Q: The target is the phage head closure protein from Epibacterium ulvae, with this sequence: MHLIERVEFHSPLEERDRLGGRKPRWNSEFPTRAAFQYLRGGEKVLAGRIAGTQTLIATIRKSDLSDGVENSWMMLDRATGKEYAIRGIEPNRDKPRQYLDILCETVT

The starting nanobody, numbered sequentially along its chain, is: QVQLVESGGGLVQAEGSLRLSCLVSGDISDLYTLGWYRQAPGKQREFVARILDDDTTNYADSVRGRFTISKDNSKKTLYLQMGSLQPEDTAVYYCRLRADGDYWGQGTQVTVSS

Predicted complex (target, then binder):
């Protein structure tokens, strides 16, 4: 497994200014390396892309840090600046003690 | 073994300045987050500032514009330059490293008198 992508995991942070306006949304928790698998099925994509959404599986190494990631968190791709919502977290099917698979979906 | 040692705390008058240092020893990943947290008596530990391996920085709203986080990679040292200090900044300040583990220093006391 080649973990070549650089990502950051961000936890939710809800703060408001004095008028309830602009708020910091995210607390940057840690960076790590990931492998991306873009989810595209030829037949299941016949109607075109899911509107405004790109889905991928990010595989990362299990650690005390990554074991703390939750579905409410966000993953930032450092190379592109794209933000991904986390929809699911499961042990890797092939190497469940070593890796996590994180189902990620672009934030519009 | 990763170890973090804070220094530079002390007693300072309001509106004064202090510079905290955190020496990082041991082998660490090239991807990391270094940060400062603080805990006042009777309160929960709170985030102050962080700097990532790529020099990206974030600050708590309560310190933005007054505090500056920086690092010196050759000295393996994290800094916090604290200006315009107020009595509400009185706390134990902790250095934190998040890399292939989560590490904390022992803390350094900062006391701001009015």
């Amino acid at each position: 497994m080649h973990l070549i992508e650089r990502v950051e995991f961000h936890s939710p942070l809800e703060e408001r200014d004095r008028l309830g306006g602009r708020k910091p949304r995210w607390n940057s928790e840690f960076p790590t390396r990931a492998a991306f698998q873009y989810l595209r099925g030829g037949e299941k994509v016949l109607a075109g892309r899911i509107a405004g959404t790109q889905t991928l599986i990010a595989t990362i190494r299990k650690s005390d840090l990554s074991d703390g990631v939750e579905n409410s968190w966000m993953m930032l791709d450092r190379a592109t600046g794209k933000e991904y919502a986390i929809r699911g977290i499961e042990p890797n099917r092939d190497k469940p003690r070593q890796y996590l698979d994180i189902l990620c979906e672009t934030v519009t | 073994q990763v170890q973090l040692v804070e220094s530079g705390g002390g007693l300072v008058q309001a509106e004064g300045s202090l510079r905290l240092s955190c020496l990082v020893s041991g082998d660490i990943s090239d991807l990391y987050t270094l940060g400062w947290y603080r805990q006042a008596p009777g309160k929960q530990r709170e985030f102050v500032a962080r700097i990532l391996d790529d020099d990206t920085t974030n600050y708590a709203d309560s310190v933005r514009g007054r505090f500056t986080i920086s690092k010196d990679n050759s000295k393996k040292t994290l800094y916090l330059q604290m200006g315009s200090l107020q009595p509400e900044d009185t706390a134990v300040y902790y250095c934190r490293l998040r890399a292939d583990g989560d590490y904390w220093g022992q803390g350094t006391q900062v006391t701001v008198s009015s």

A: All structures and binding outcomes here are computational predictions rather than measurements.

Q: What does L31R+R50Y+G101Y do to the starting design?

A: It is predicted to destabilize the complex. In the parent, L31 in CDR1 lies against the target's P31, T32 and R33, R50 in CDR2 hydrogen-bonds to target N27 and the S28 backbone, and G101 in CDR3 grazes target L65. The candidate has no reliable pose, and no single change can be blamed.

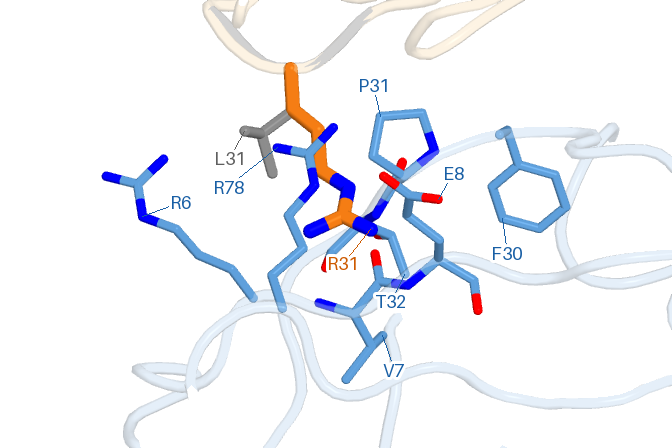
L31R is overlaid on the parent's pose near target P31 and T32, with the old side chain gray, the new one orange and target residues blue. These views use one predicted model apiece and draw its polar contacts as dashes; the discussion ignores those that don't recur across predictions.

Q: What about T33V+R98E+A99S?

A: This is also predicted to destabilize the complex. The parent's R98, in CDR3, forms a salt bridge with target E29 and rests on L65, while its T33 and A99 touch the target only lightly. Glutamate cannot make that bridge, a possible cause, though the candidate's placement is too uncertain to tell.

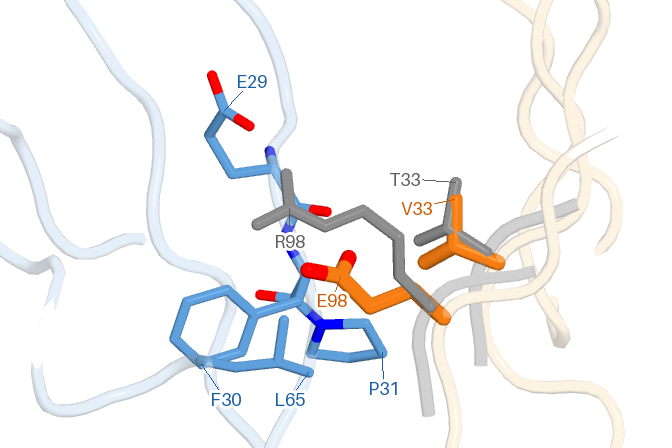
R98E and T33V are overlaid on the parent's pose beside target E29, F30, P31 and L65.

Q: And T33V+R98E alone?

A: The prediction is again a destabilized complex, with no dependable pose. A99S is therefore not needed for the loss, but the charge reversal and the removal of the hydroxyl from the binder's T33 remain entangled.

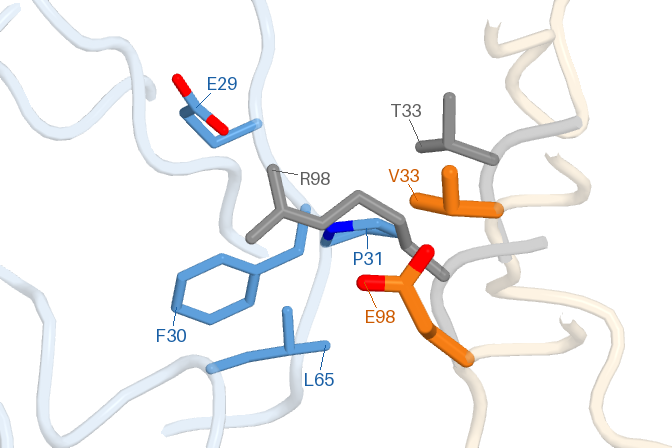
R98E and T33V are shown with target E29, F30, P31 and L65.

Q: How does D53S in CDR2 fare?

A: It destabilizes the predicted complex. The binder's D53 forms a salt bridge with R78 in a target loop, which neutral serine cannot replace. The pose becomes uncertain, suggesting that this charge pair helps anchor the nanobody.

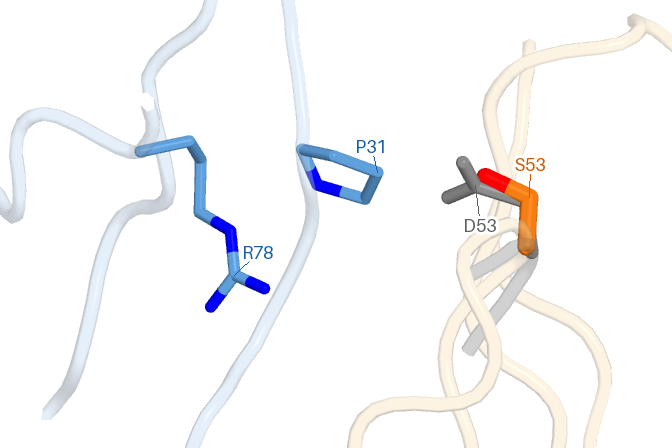
D53S is shown with target P31 and R78.

Q: What happens with L31W?

A: Destabilization is predicted, and no clear pose emerges. Leucine fits against the target strand from P31 to R33. Tryptophan is also hydrophobic, but its large, rigid rings may not suit that surface.

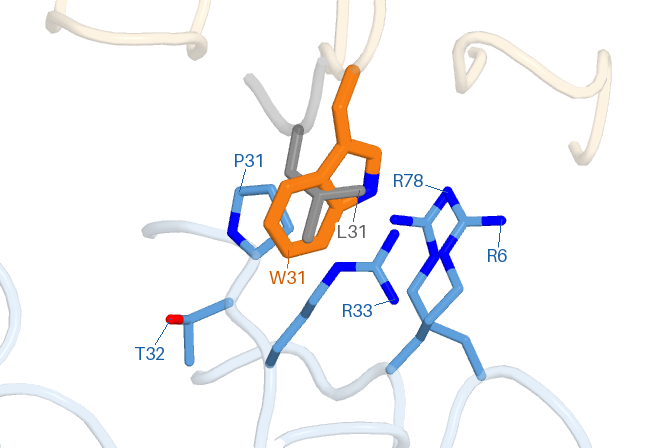
L31W is shown with target R6, P31, T32, R33 and R78.

Q: What comes of L31F+Y32L+R50H?

A: The complex is predicted to be destabilized. The candidate replaces the same leucine, the binder's Y32 that skims target P31, and the arginine that bonds to target N27 and S28. With its placement unresolved, their effects cannot be separated.

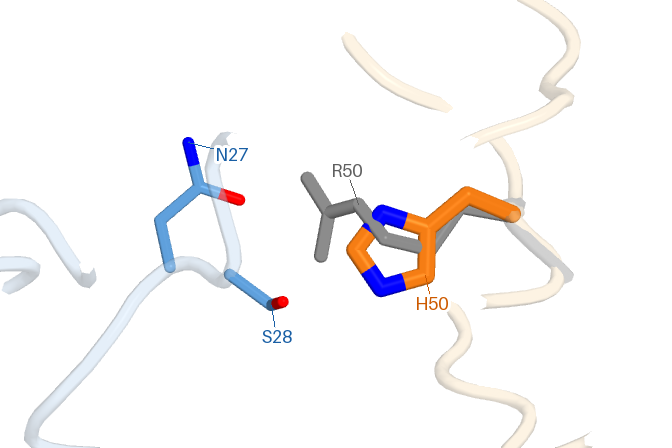
R50H is overlaid on the parent's pose near target N27 and S28.

Q: And L31F+N58H+R98L?

A: These too are predicted to destabilize the complex, leaving no trustworthy pose. The binder's N58 only brushes target S28, so losing the packing of L31 or the bridge from R98 to target E29 seems a likelier cause.

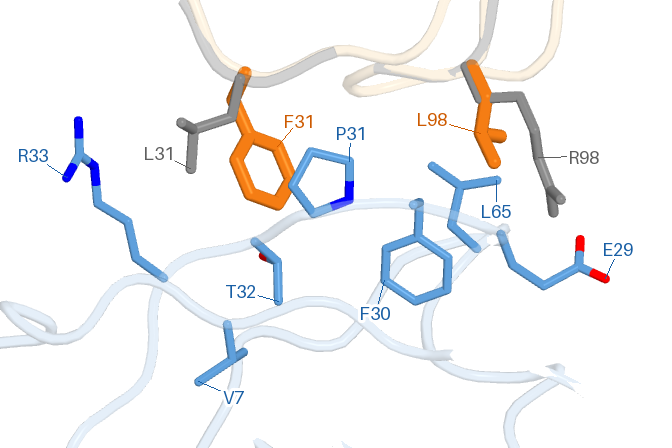
L31F and R98L are overlaid on the parent's pose near target E29 through R33 and L65.

Q: What does R50S+D54S in CDR2 do?

A: It is predicted to stabilize the complex and becomes the parent. R50 gives up its hydrogen bonds to target N27 and S28, and D54 its salt bridge with target R78; both serines make only faint contact. However, D54 also sat near the target's negative E8, and the binder's N58 now settles against N27 and S28, hydrogen-bonding to the S28 backbone. Less repulsion or a closer fit could explain the gain.

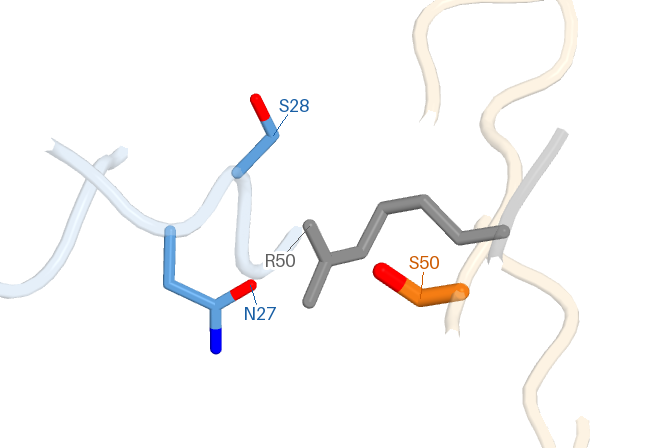
R50S is shown with target N27 and S28.

Q: From there, what about L31I+S54W+N58T?

A: A large destabilization is predicted, with no credible pose. The changes reshape the binder's leucine contact, put a bulky ring where serine lay near target E8 and R78, and remove the asparagine bonded to target S28. Any of these could contribute.

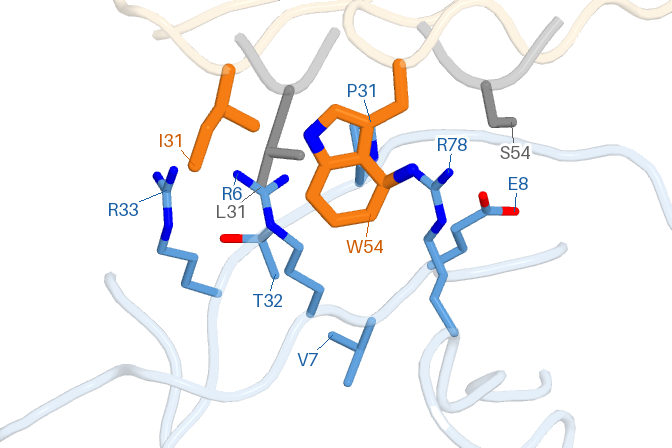
L31I and S54W are shown with target R6 through E8, P31 through R33, and R78.

Q: How does S50T+R98M compare?

A: It destabilizes the modelled complex. Methionine still rests on target L65 but loses the bridge to E29, and threonine makes no lasting contact. The binder's L31 gains packing on target R6, apparently too little to compensate. Which change costs more is unclear.

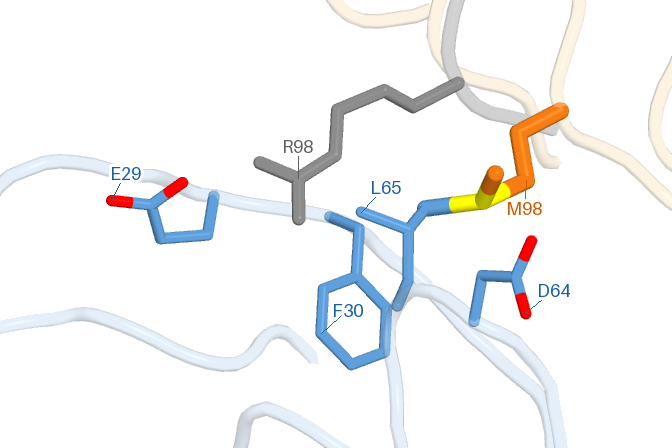
R98M is shown with target E29, F30, D64 and L65.

Q: What does N58K do?

A: Predicted stability is about unchanged, so the parent stays. Lysine trades the contacts with target N27 and S28 for a salt bridge to E29, and the pose shifts. The binder's R96 pairs with target D64 and L31 reaches target R6, but D102 also nears the like-charged D64. Meanwhile, the binder loses T33's hydrogen bond to the E29 backbone, L52's packing on E8 and D61's bridge to R25. Gains and losses seem to cancel.

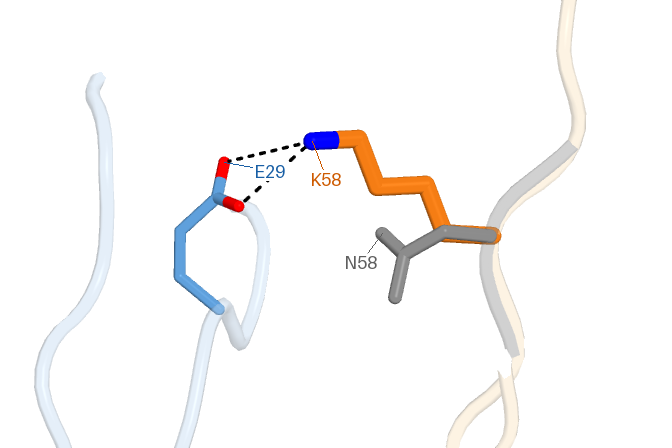
N58K is shown with target E29, the old binder overlaid on the new pose.

Q: What about R98E by itself?

A: It is predicted to stabilize the complex and is carried forward. Glutamate gives up the bridge to target E29 but stays against L65. The nanobody shifts, bringing its L52 onto target E29 and F30 and its T56 onto S28. Binder T33 loses its bond to the E29 backbone, and two framework contacts with target R25 disappear: attraction from D61 and repulsion from R64. The new CDR2 packing may explain the gain. The earlier candidates with R98E had another parent and included T33V, so context appears to matter.

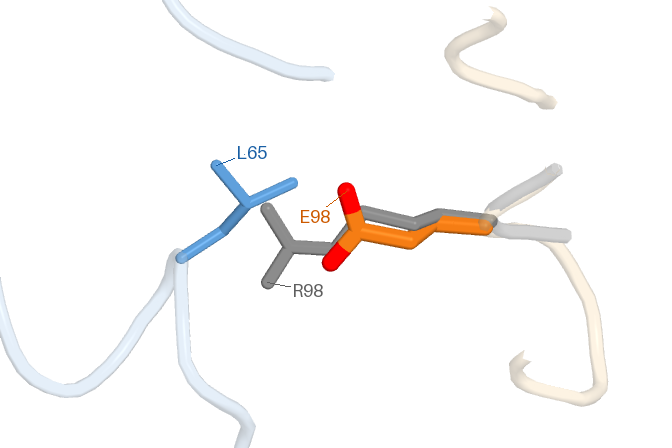
R98E is shown with target L65, the old binder overlaid on the new pose.

Q: What follows from S29D in CDR1?

A: The predicted complex is stabilized, making this the parent. Serine hardly reaches target R33, whereas aspartate lies against it and forms a salt bridge, a plausible source of the gain.

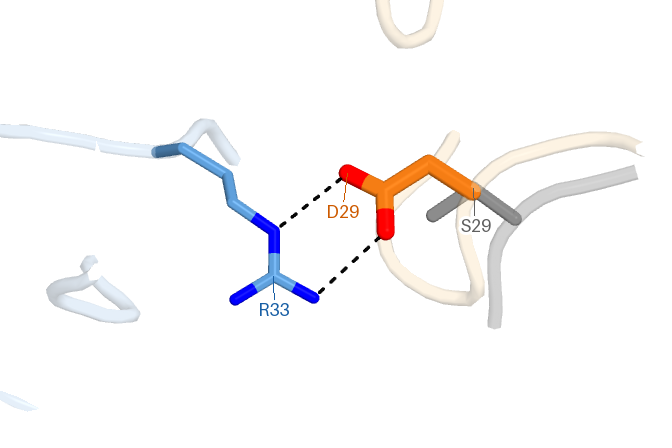
S29D is shown with target R33.

Q: And N58K+E98Q+A99T?

A: Together they are predicted to stabilize the complex, and all are kept. Lysine exchanges hydrogen bonds to target N27 and S28 for a bridge to E29. Glutamine keeps the L65 contact without a negative charge, and position 99 has no consistent contact before or after. Packing of the binder's T33 on target L65 and R96 on target D64 is lost. The charge changes may suit this acidic area, but N58K alone made little difference earlier, and none can take sole credit.

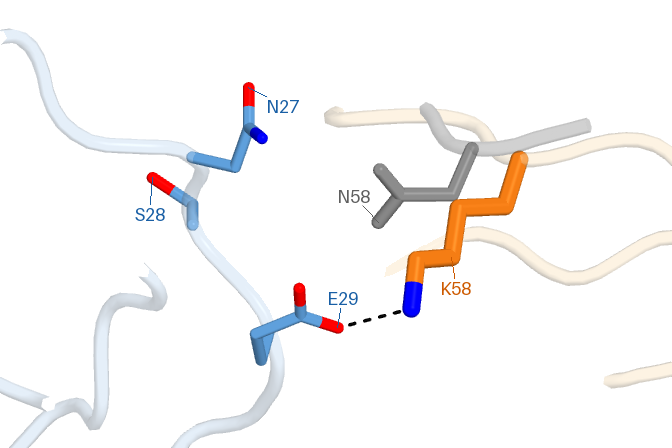
N58K is shown with target N27, S28 and E29.

Q: What does L52V in CDR2 do?

A: Valine is predicted to destabilize the complex. Leucine spans target S28, E29, F30 and P31, while the shorter side chain reaches only P31. That loss probably outweighs the binder's D102 moving away from the like-charged target D64.

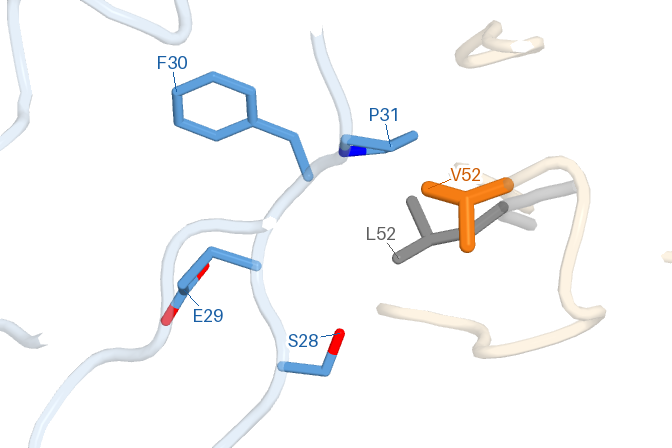
L52V is shown with target S28, E29, F30 and P31.

Q: What about D100T in CDR3?

A: Predicted stability stays about the same, and the parent is retained. Both side chains only graze target R61, so the charge seems to add little here.

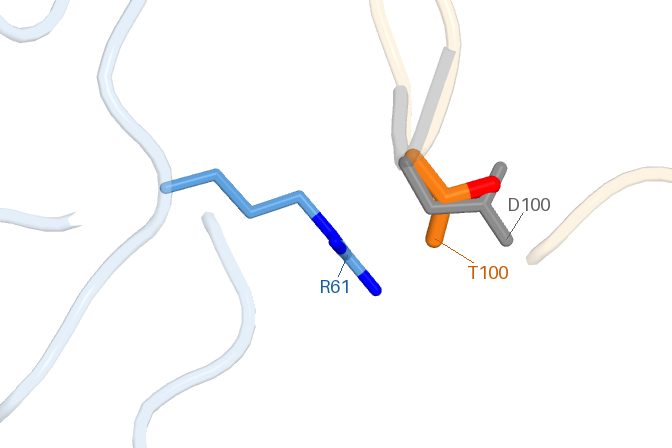
D100T is shown with target R61.

Q: Which design is best overall?

A: The one with S29D+R50S+D54S+N58K+R98Q+A99T, predicted to form a far more stable complex than the start, with a confidently modelled interface: QVQLVESGGGLVQAEGSLRLSCLVSGDIDDLYTLGWYRQAPGKQREFVASILDSDTTKYADSVRGRFTISKDNSKKTLYLQMGSLQPEDTAVYYCRLQTDGDYWGQGTQVTVSS

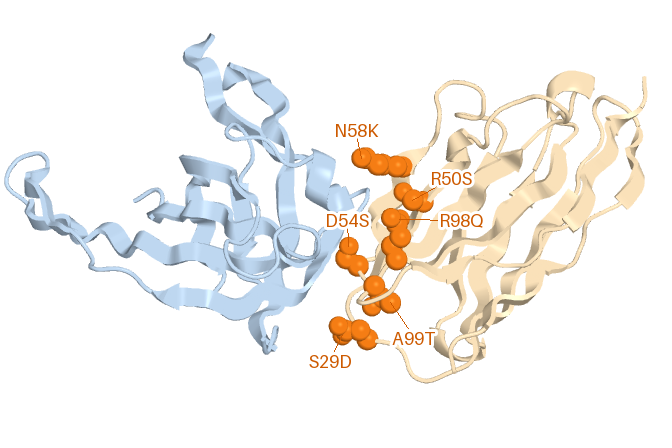
The final complex shows the target in pale blue, the binder in pale orange and the side chains that differ from the start as orange spheres.

Q: What does this target want from a binder?

A: The predictions favor leucines at binder positions 31 and 52, covering the target's S28 to R33 stretch, with charge pairs around them. Aspartates at binder positions 29 and 30 meet target R33, with the latter also reaching R6, and one at 53 meets R78. The binder's K58 and R96 pair with target E29 and D64. Position 98 rests on target L65 and need not be positive, and small serines at 50 and 54 are favored as a pair.

The predictions argue against shortening L52, neutralizing D53 or replacing L31, although only tryptophan is tried there alone. Acidic side chains near target E8 or D64 deserve caution, though the best design still has D102 close to D64.